# Minibinder mutations against a cytochrome c domain-containing protein

The target is a cytochrome c domain-containing protein from Pseudomonadota.

Target sequence: MSLRTLLFAVLASASATSMADEQLELGKKVFTEQAQPSCTICHALNDAGSAGEIGPNLDELKPSAEQVSNAVKSGVGIMPAFGDSLSEQQIKAVAHYVESVTGK

Starting binder sequence: SGLSLAEQEAAFEELMERAQHYARIFAKAMRKAKSKEEVRRIIMALDNAYKYFLGEADEYLDGELRAELKAKAKELYEELMAIAEARLQ

Predicted starting complex, target first:
């Protein structure tokens, strides 16, 4: 069995399992780094290590992905809309991330 | 705005109460911040909140009610920035 054959088999397995991890990783990156202002300043979320108290505690609120997506896209009160600054893929990723890590 | 005077007065009272409510929350966040970097990030959130109140004043209020809400929002913003600047020393 050649080294190239073994490497191909390993890459195929890693690719299949890493796609779900990439979605969660992107969602966490949107939450902590890509959104401006950062979600972490306003929202507590244990998985992200954030303790912001300006907005709702997301571990307590346990929002659905749909609720997160709508709020991020359109804004709510002092929470600004991110629909013009985040892509649809980024909004879906952060919505999925928040739902997943809060147990919704 | 398109609202009647009575509707504008109700919106003014609600926005005024909301502005004072958030000012207390931001002041608490500024005092509890654990680093200068965290204070700078809270300032970004404060700037967005200030823009929100200016926008709501333009959307729902006219004349003296609009001017009074904007003046209060500016006053609260400046007080909160003074707290933030003290934490950045």

Every structure and effect described here comes from a computed prediction of the interface, not from measurement.

## Step 1

In the starting binder, the first template, Tyr22 of helix 1 touches target Ile78, and Phe26 touches target Ile54 and Ile78. What happens with p.Tyr22Leu and p.Phe26Ile together?

The modelled interface deteriorates sharply, and the template stays. No reliable placement is found for the variant. The smaller aliphatic groups may cover the isoleucines less well than rings, though neither mutation is isolated.

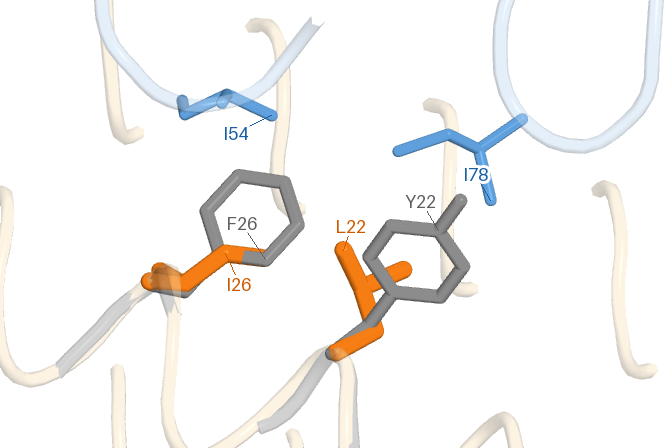
Mutations p.Tyr22Leu and p.Phe26Ile overlaid on the template's pose, with old side chains gray, new ones orange, and target Ile54 and Ile78 blue. In every panel, a dashed line is a polar contact in that particular model; a bond that most other predictions lack is treated as absent in the text.

## Step 2

Binder Ile25, in helix 1, rests against target Ile54. How does p.Ile25Leu fare?

The modelled interface improves greatly, making this the template. Leu25 still meets target Ile54, which gains binder Tyr22 as a partner and loses Ala29. Moving the side-chain branch away from the backbone probably suits both the helix and this hydrophobic contact.

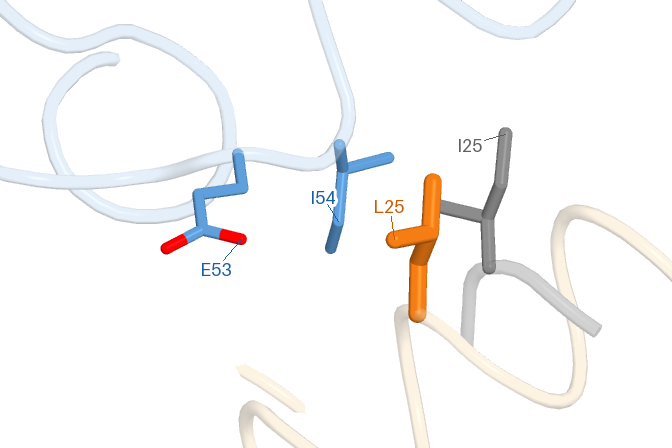
Mutation p.Ile25Leu beside target Glu53 and Ile54.

## Step 3

In binder helix 2, Glu37 has no consistent target contact and Glu38 grazes target Ile41. What follows from p.Glu37Lys with p.Glu38Asp?

The modelled interface improves, and both mutations are carried forward. Their own contacts are unchanged, but binder Arg41 now reaches target Ser38. The effect may be indirect and cannot be assigned to either mutation.

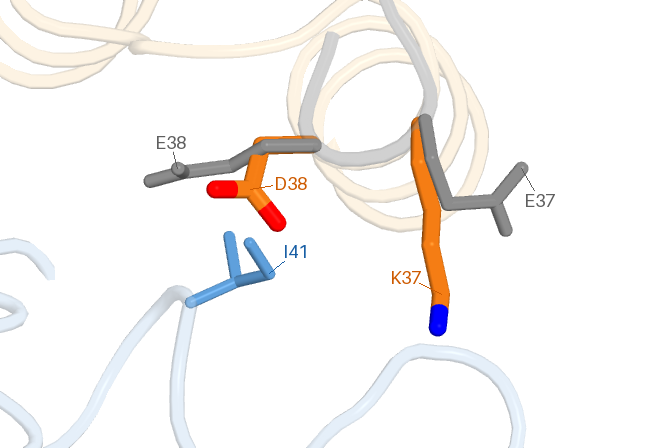
Mutations p.Glu37Lys and p.Glu38Asp with target Ile41.

## Step 4

Along binder helix 2, Met44 lies against target Gln36 and Pro37, and Tyr52 against target Gly77 and Ile78. What do p.Met44Arg and p.Tyr52Gln do?

Together they make the modelled interface deteriorate severely, so neither is kept. The binder's position is too uncertain to assign contacts. More polar side chains plausibly spoil the packing on one or both target loops.

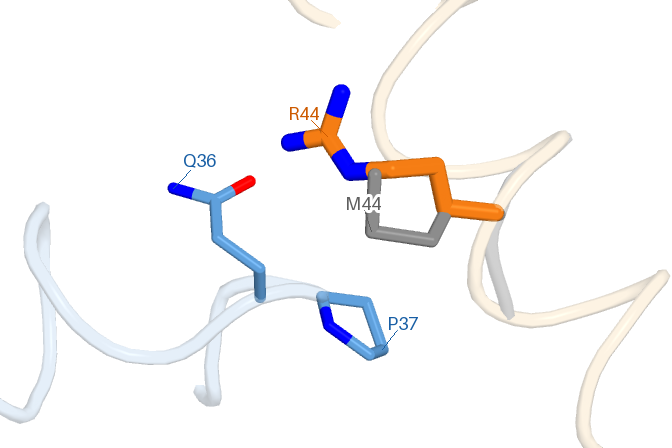
Mutation p.Met44Arg overlaid on the template's pose, with target Gln36 and Pro37.

## Step 5

Binder Met44 contacts target Gln36 and Pro37, and its neighbour Ala45 shares that proline. How does the pairing of p.Met44Gln and p.Ala45Ile turn out?

The modelled interface deteriorates, leaving the template in place. Gln44 only brushes target Pro37, while Ile45 spans target Pro37, Ile41 and Cys42. Binder Arg41 loses a hydrogen bond to the backbone of target Thr32, although Phe26, Ala29 and Asn48 of the binder gain contacts. Losing methionine's packing may outweigh those gains.

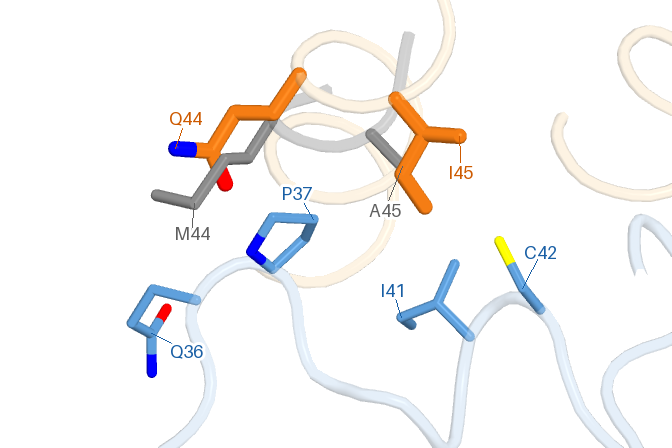
Mutations p.Met44Gln and p.Ala45Ile with target Gln36, Pro37, Ile41 and Cys42.

## Step 6

Arg41, in binder helix 2, hydrogen-bonds to the backbone of target Thr32 and leans on target Ser38 and Ile41. What is the effect of p.Arg41Met?

The modelled interface improves, and Met41 joins the template. It gives up the hydrogen bond but keeps both packing partners. Binder Asp38 settles against target Ile41 and binder Asn48 hydrogen-bonds to the backbone of target Ile78, while binder Ala45 eases off target Pro37. A flexible, uncharged chain likely suits the nonpolar surface of target Ile41.

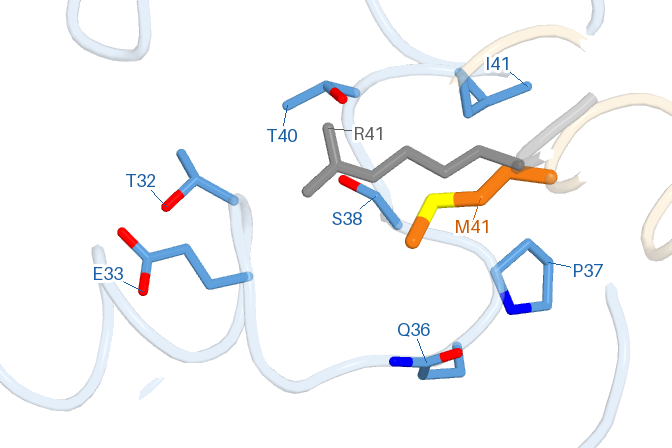
Mutation p.Arg41Met near target Thr32, Ser38 and Ile41.

## Step 7

Binder Ala45 now only skims target Pro37 and Cys42. What does p.Ala45Ile do alone?

The modelled interface holds about level, and the template is unchanged. Ile45 packs against target Pro37, Ile41 and Cys42, and binder Met41 reaches target Pro37, but binder Met44 loses target Gln36. Since isoleucine is tolerated, p.Met44Gln looks the likelier cause in step 5, although the templates differ.

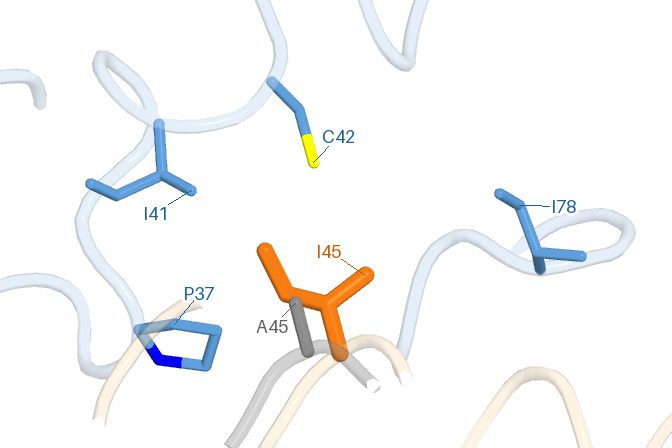
Mutation p.Ala45Ile with target Pro37, Ile41, Cys42 and Ile78.

## Step 8

Binder Phe26 bridges target Ile54 and Ile78, while binder Met44 covers target Gln36 and Pro37. What comes of p.Phe26Leu plus p.Met44Asn?

The modelled interface deteriorates markedly, and both are dropped. Leu26 reaches only target Ile54, and Asn44 hardly meets its loop. Binder Lys32 loses its salt bridge to target Glu53, and the contacts gained by binder Asp38 and Asn48 in step 6 disappear. Both replacements may be too short, but their shares cannot be separated.

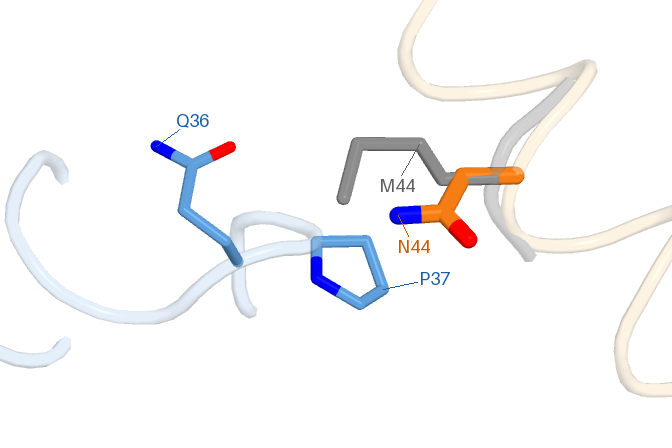
Mutation p.Met44Asn beside target Gln36 and Pro37.

## Step 9

Asn48, in binder helix 2, hydrogen-bonds to the backbone of target Ile78 and touches target Pro80. How does p.Asn48Tyr compare?

There is little change in the modelled interface, so Asn48 remains. Tyr48 lacks the hydrogen bond but contacts target Pro37 as well as Pro80. Ring packing on the prolines may offset the lost bond.

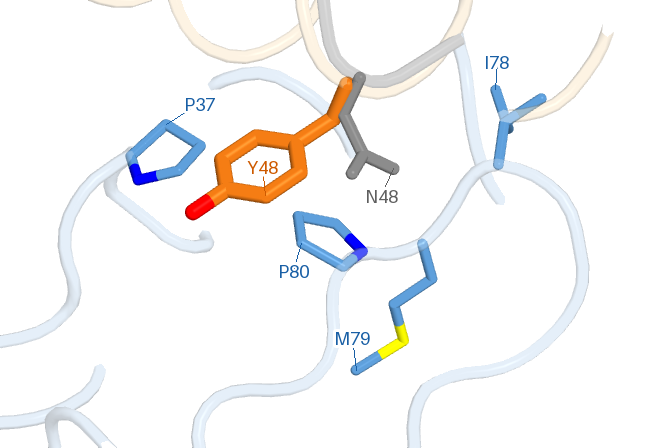
Mutation p.Asn48Tyr with target Pro37, Ile78, Met79 and Pro80.

## Step 10

The methyl group of binder Ala45 makes faint contact with target Pro37 and Cys42. What results from p.Ala45Lys?

The modelled interface deteriorates steeply, and alanine stays. The prediction gives no dependable arrangement of the two chains. Because isoleucine fits here, the likely problem is lysine's charge or length in a largely nonpolar spot.

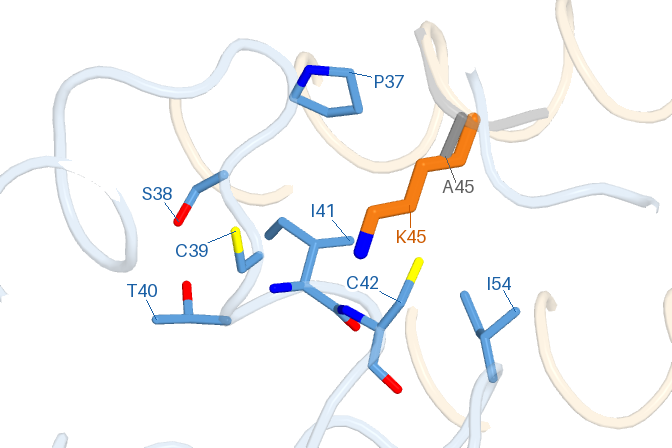
Mutation p.Ala45Lys overlaid on the template's pose, near target Pro37, Ile41 and Cys42.

## Step 11

On helix 2, binder Ile42 meets target Ile41, and binder Ala49 meets target Ile78. Where do p.Ile42Val and p.Ala49Val lead?

With this pair the modelled interface deteriorates, and the template stands. Both valines keep those partners, but contacts shift around them. Target Pro37 and Ile54 gain packing, target Ser38 and Ile41 lose some, and binder Asn48 loses its hydrogen bond. Shrinking one side chain while enlarging another may seat the helix less well.

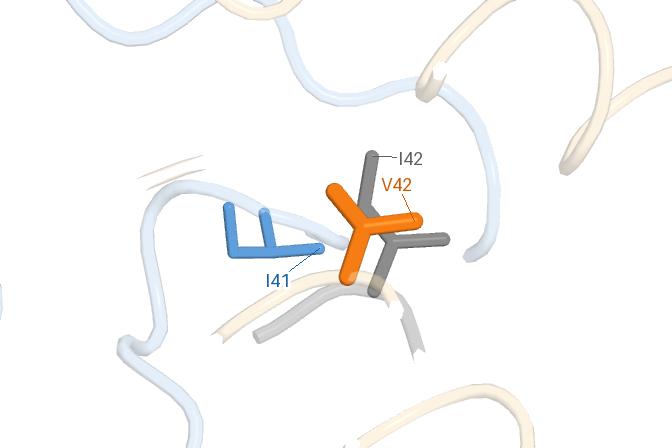
Mutation p.Ile42Val beside target Ile41.

## Step 12

Phe53, in binder helix 2, scarcely reaches target Ile78. Does p.Phe53Tyr matter?

The modelled interface stays much the same, and the mutation is not adopted. Tyr53 is just as peripheral, although binder Met41 picks up target Pro37. The added hydroxyl apparently finds no partner on the target.

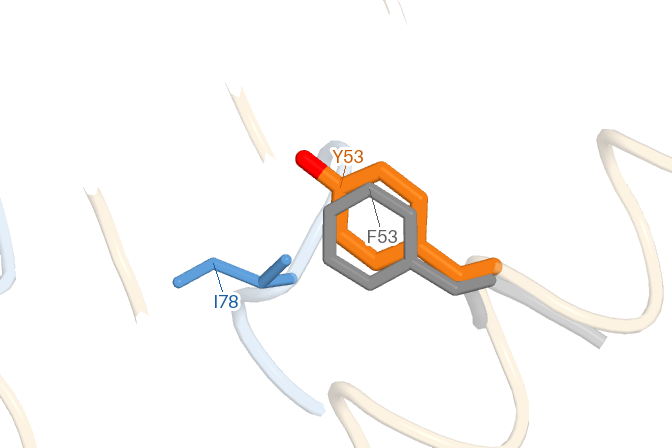
Mutation p.Phe53Tyr beside target Ile78.

## Step 13

Binder Tyr22 sits against target Ile78. What happens with p.Tyr22Arg?

The modelled interface deteriorates, so tyrosine is retained. Arg22 touches the same isoleucine, and the contacts alone do not explain the result. An aromatic ring may cover that surface better than a charged chain, consistent with step 1.

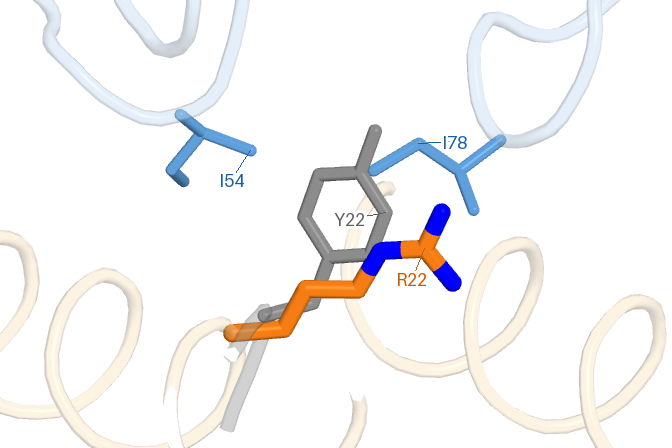
Mutation p.Tyr22Arg with target Ile54 and Ile78.

## Step 14

Binder Asn48 engages the target through the Ile78 backbone and the Pro80 ring. How does p.Asn48His perform?

The modelled interface is essentially unmoved, as is the template. His48 hydrogen-bonds to the backbone of target Gly77 instead and lies against target Ile78 and Pro80. This loop seems to accept several comparable arrangements.

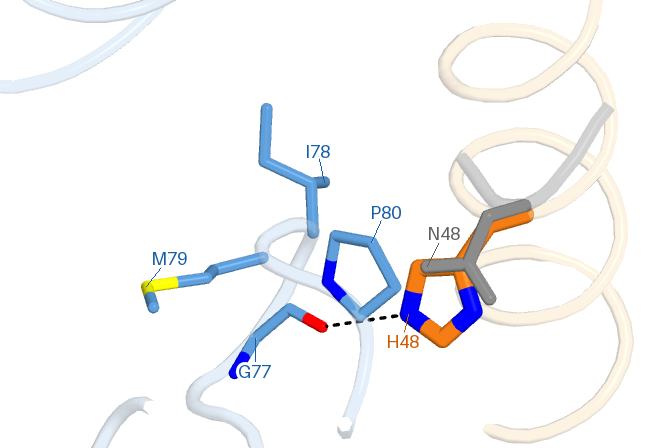
Mutation p.Asn48His with target Gly77, Ile78, Met79 and Pro80.

## Step 15

Binder Ile42 rests on target Ile41. What does p.Ile42Leu bring?

It leaves the modelled interface roughly as it was and is not carried forward. Leu42 keeps the contact, and binder Met41 adds target Gln36 and Pro37, but binder Lys32 loses its salt bridge to target Glu53. Either isomer appears to supply enough hydrophobic surface.

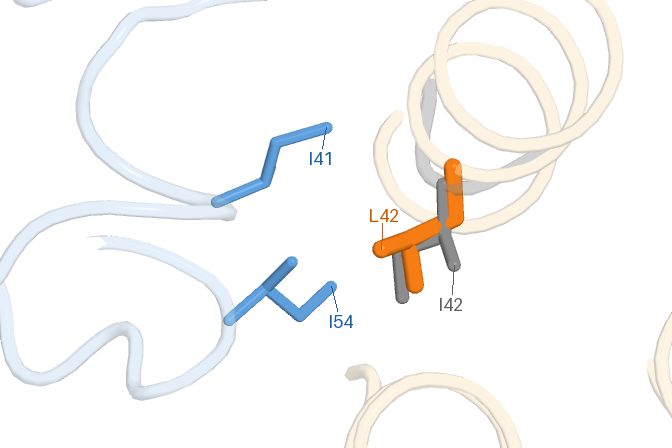
Mutation p.Ile42Leu with target Ile41 and Ile54.

## Step 16

Binder Met41 lies across target Ser38 and Ile41. What follows from p.Met41Leu?

The modelled interface deteriorates, and methionine stays. Leu41 holds target Ile41 but loses target Ser38. Hydrophobicity alone seems insufficient here, with methionine's longer, unbranched chain providing useful reach.

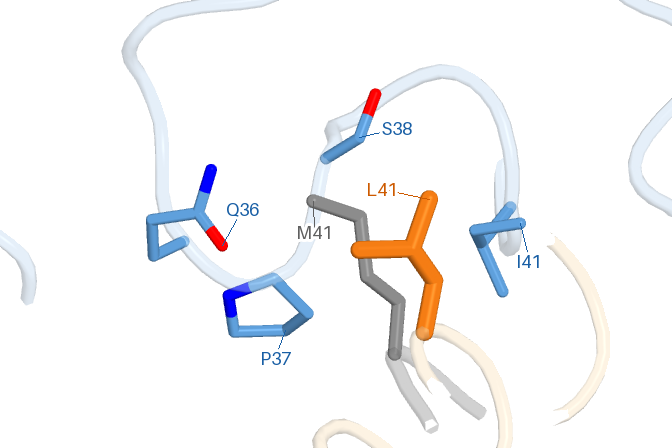
Mutation p.Met41Leu with target Gln36, Pro37, Ser38 and Ile41.

## What the target wants from a binder

The best design overall is the template from step 6, carrying p.Ile25Leu, p.Glu37Lys, p.Glu38Asp and p.Arg41Met. Its modelled interface is greatly improved over the start and is predicted with confidence.

Final binder sequence: SGLSLAEQEAAFEELMERAQHYARLFAKAMRKAKSKKDVRMIIMALDNAYKYFLGEADEYLDGELRAELKAKAKELYEELMAIAEARLQ

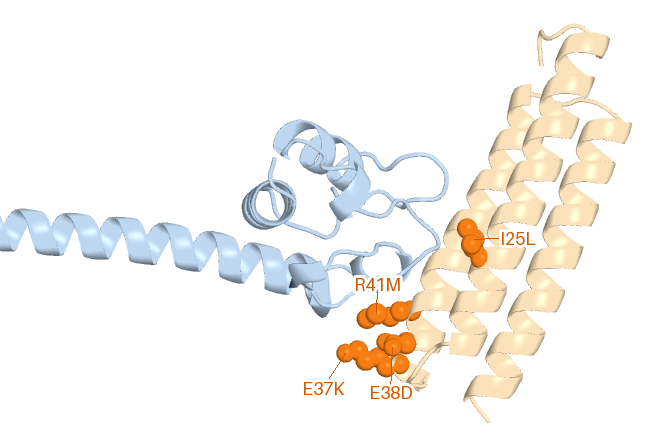
The final complex, with the target pale blue, the binder pale orange, and side chains that differ from the start as orange spheres.

The predictions favor largely nonpolar packing from two binder helices. On helix 1, they prefer Leu25 against target Ile54 and aromatic rings at 22 and 26 over target Ile78, although Phe26 is only ever changed alongside another residue. Binder Lys28 and Lys32 add salt bridges to target Glu53.

On helix 2, they favor Met41 across target Ser38 and Ile41, with isoleucine or leucine at binder position 42. Paired mutations suggest keeping Met44 on target Gln36 and Pro37, a small Ala49 on target Ile78, and Tyr52 on target Gly77 and Ile78. There is more freedom at binder positions 45 (alanine or isoleucine), 48 (asparagine, histidine or tyrosine) and 53 (phenylalanine or tyrosine).

The predictions disfavor arginine at binder position 22, lysine at 45, leucine at 41 and, less certainly, polar replacements at 44 and 52.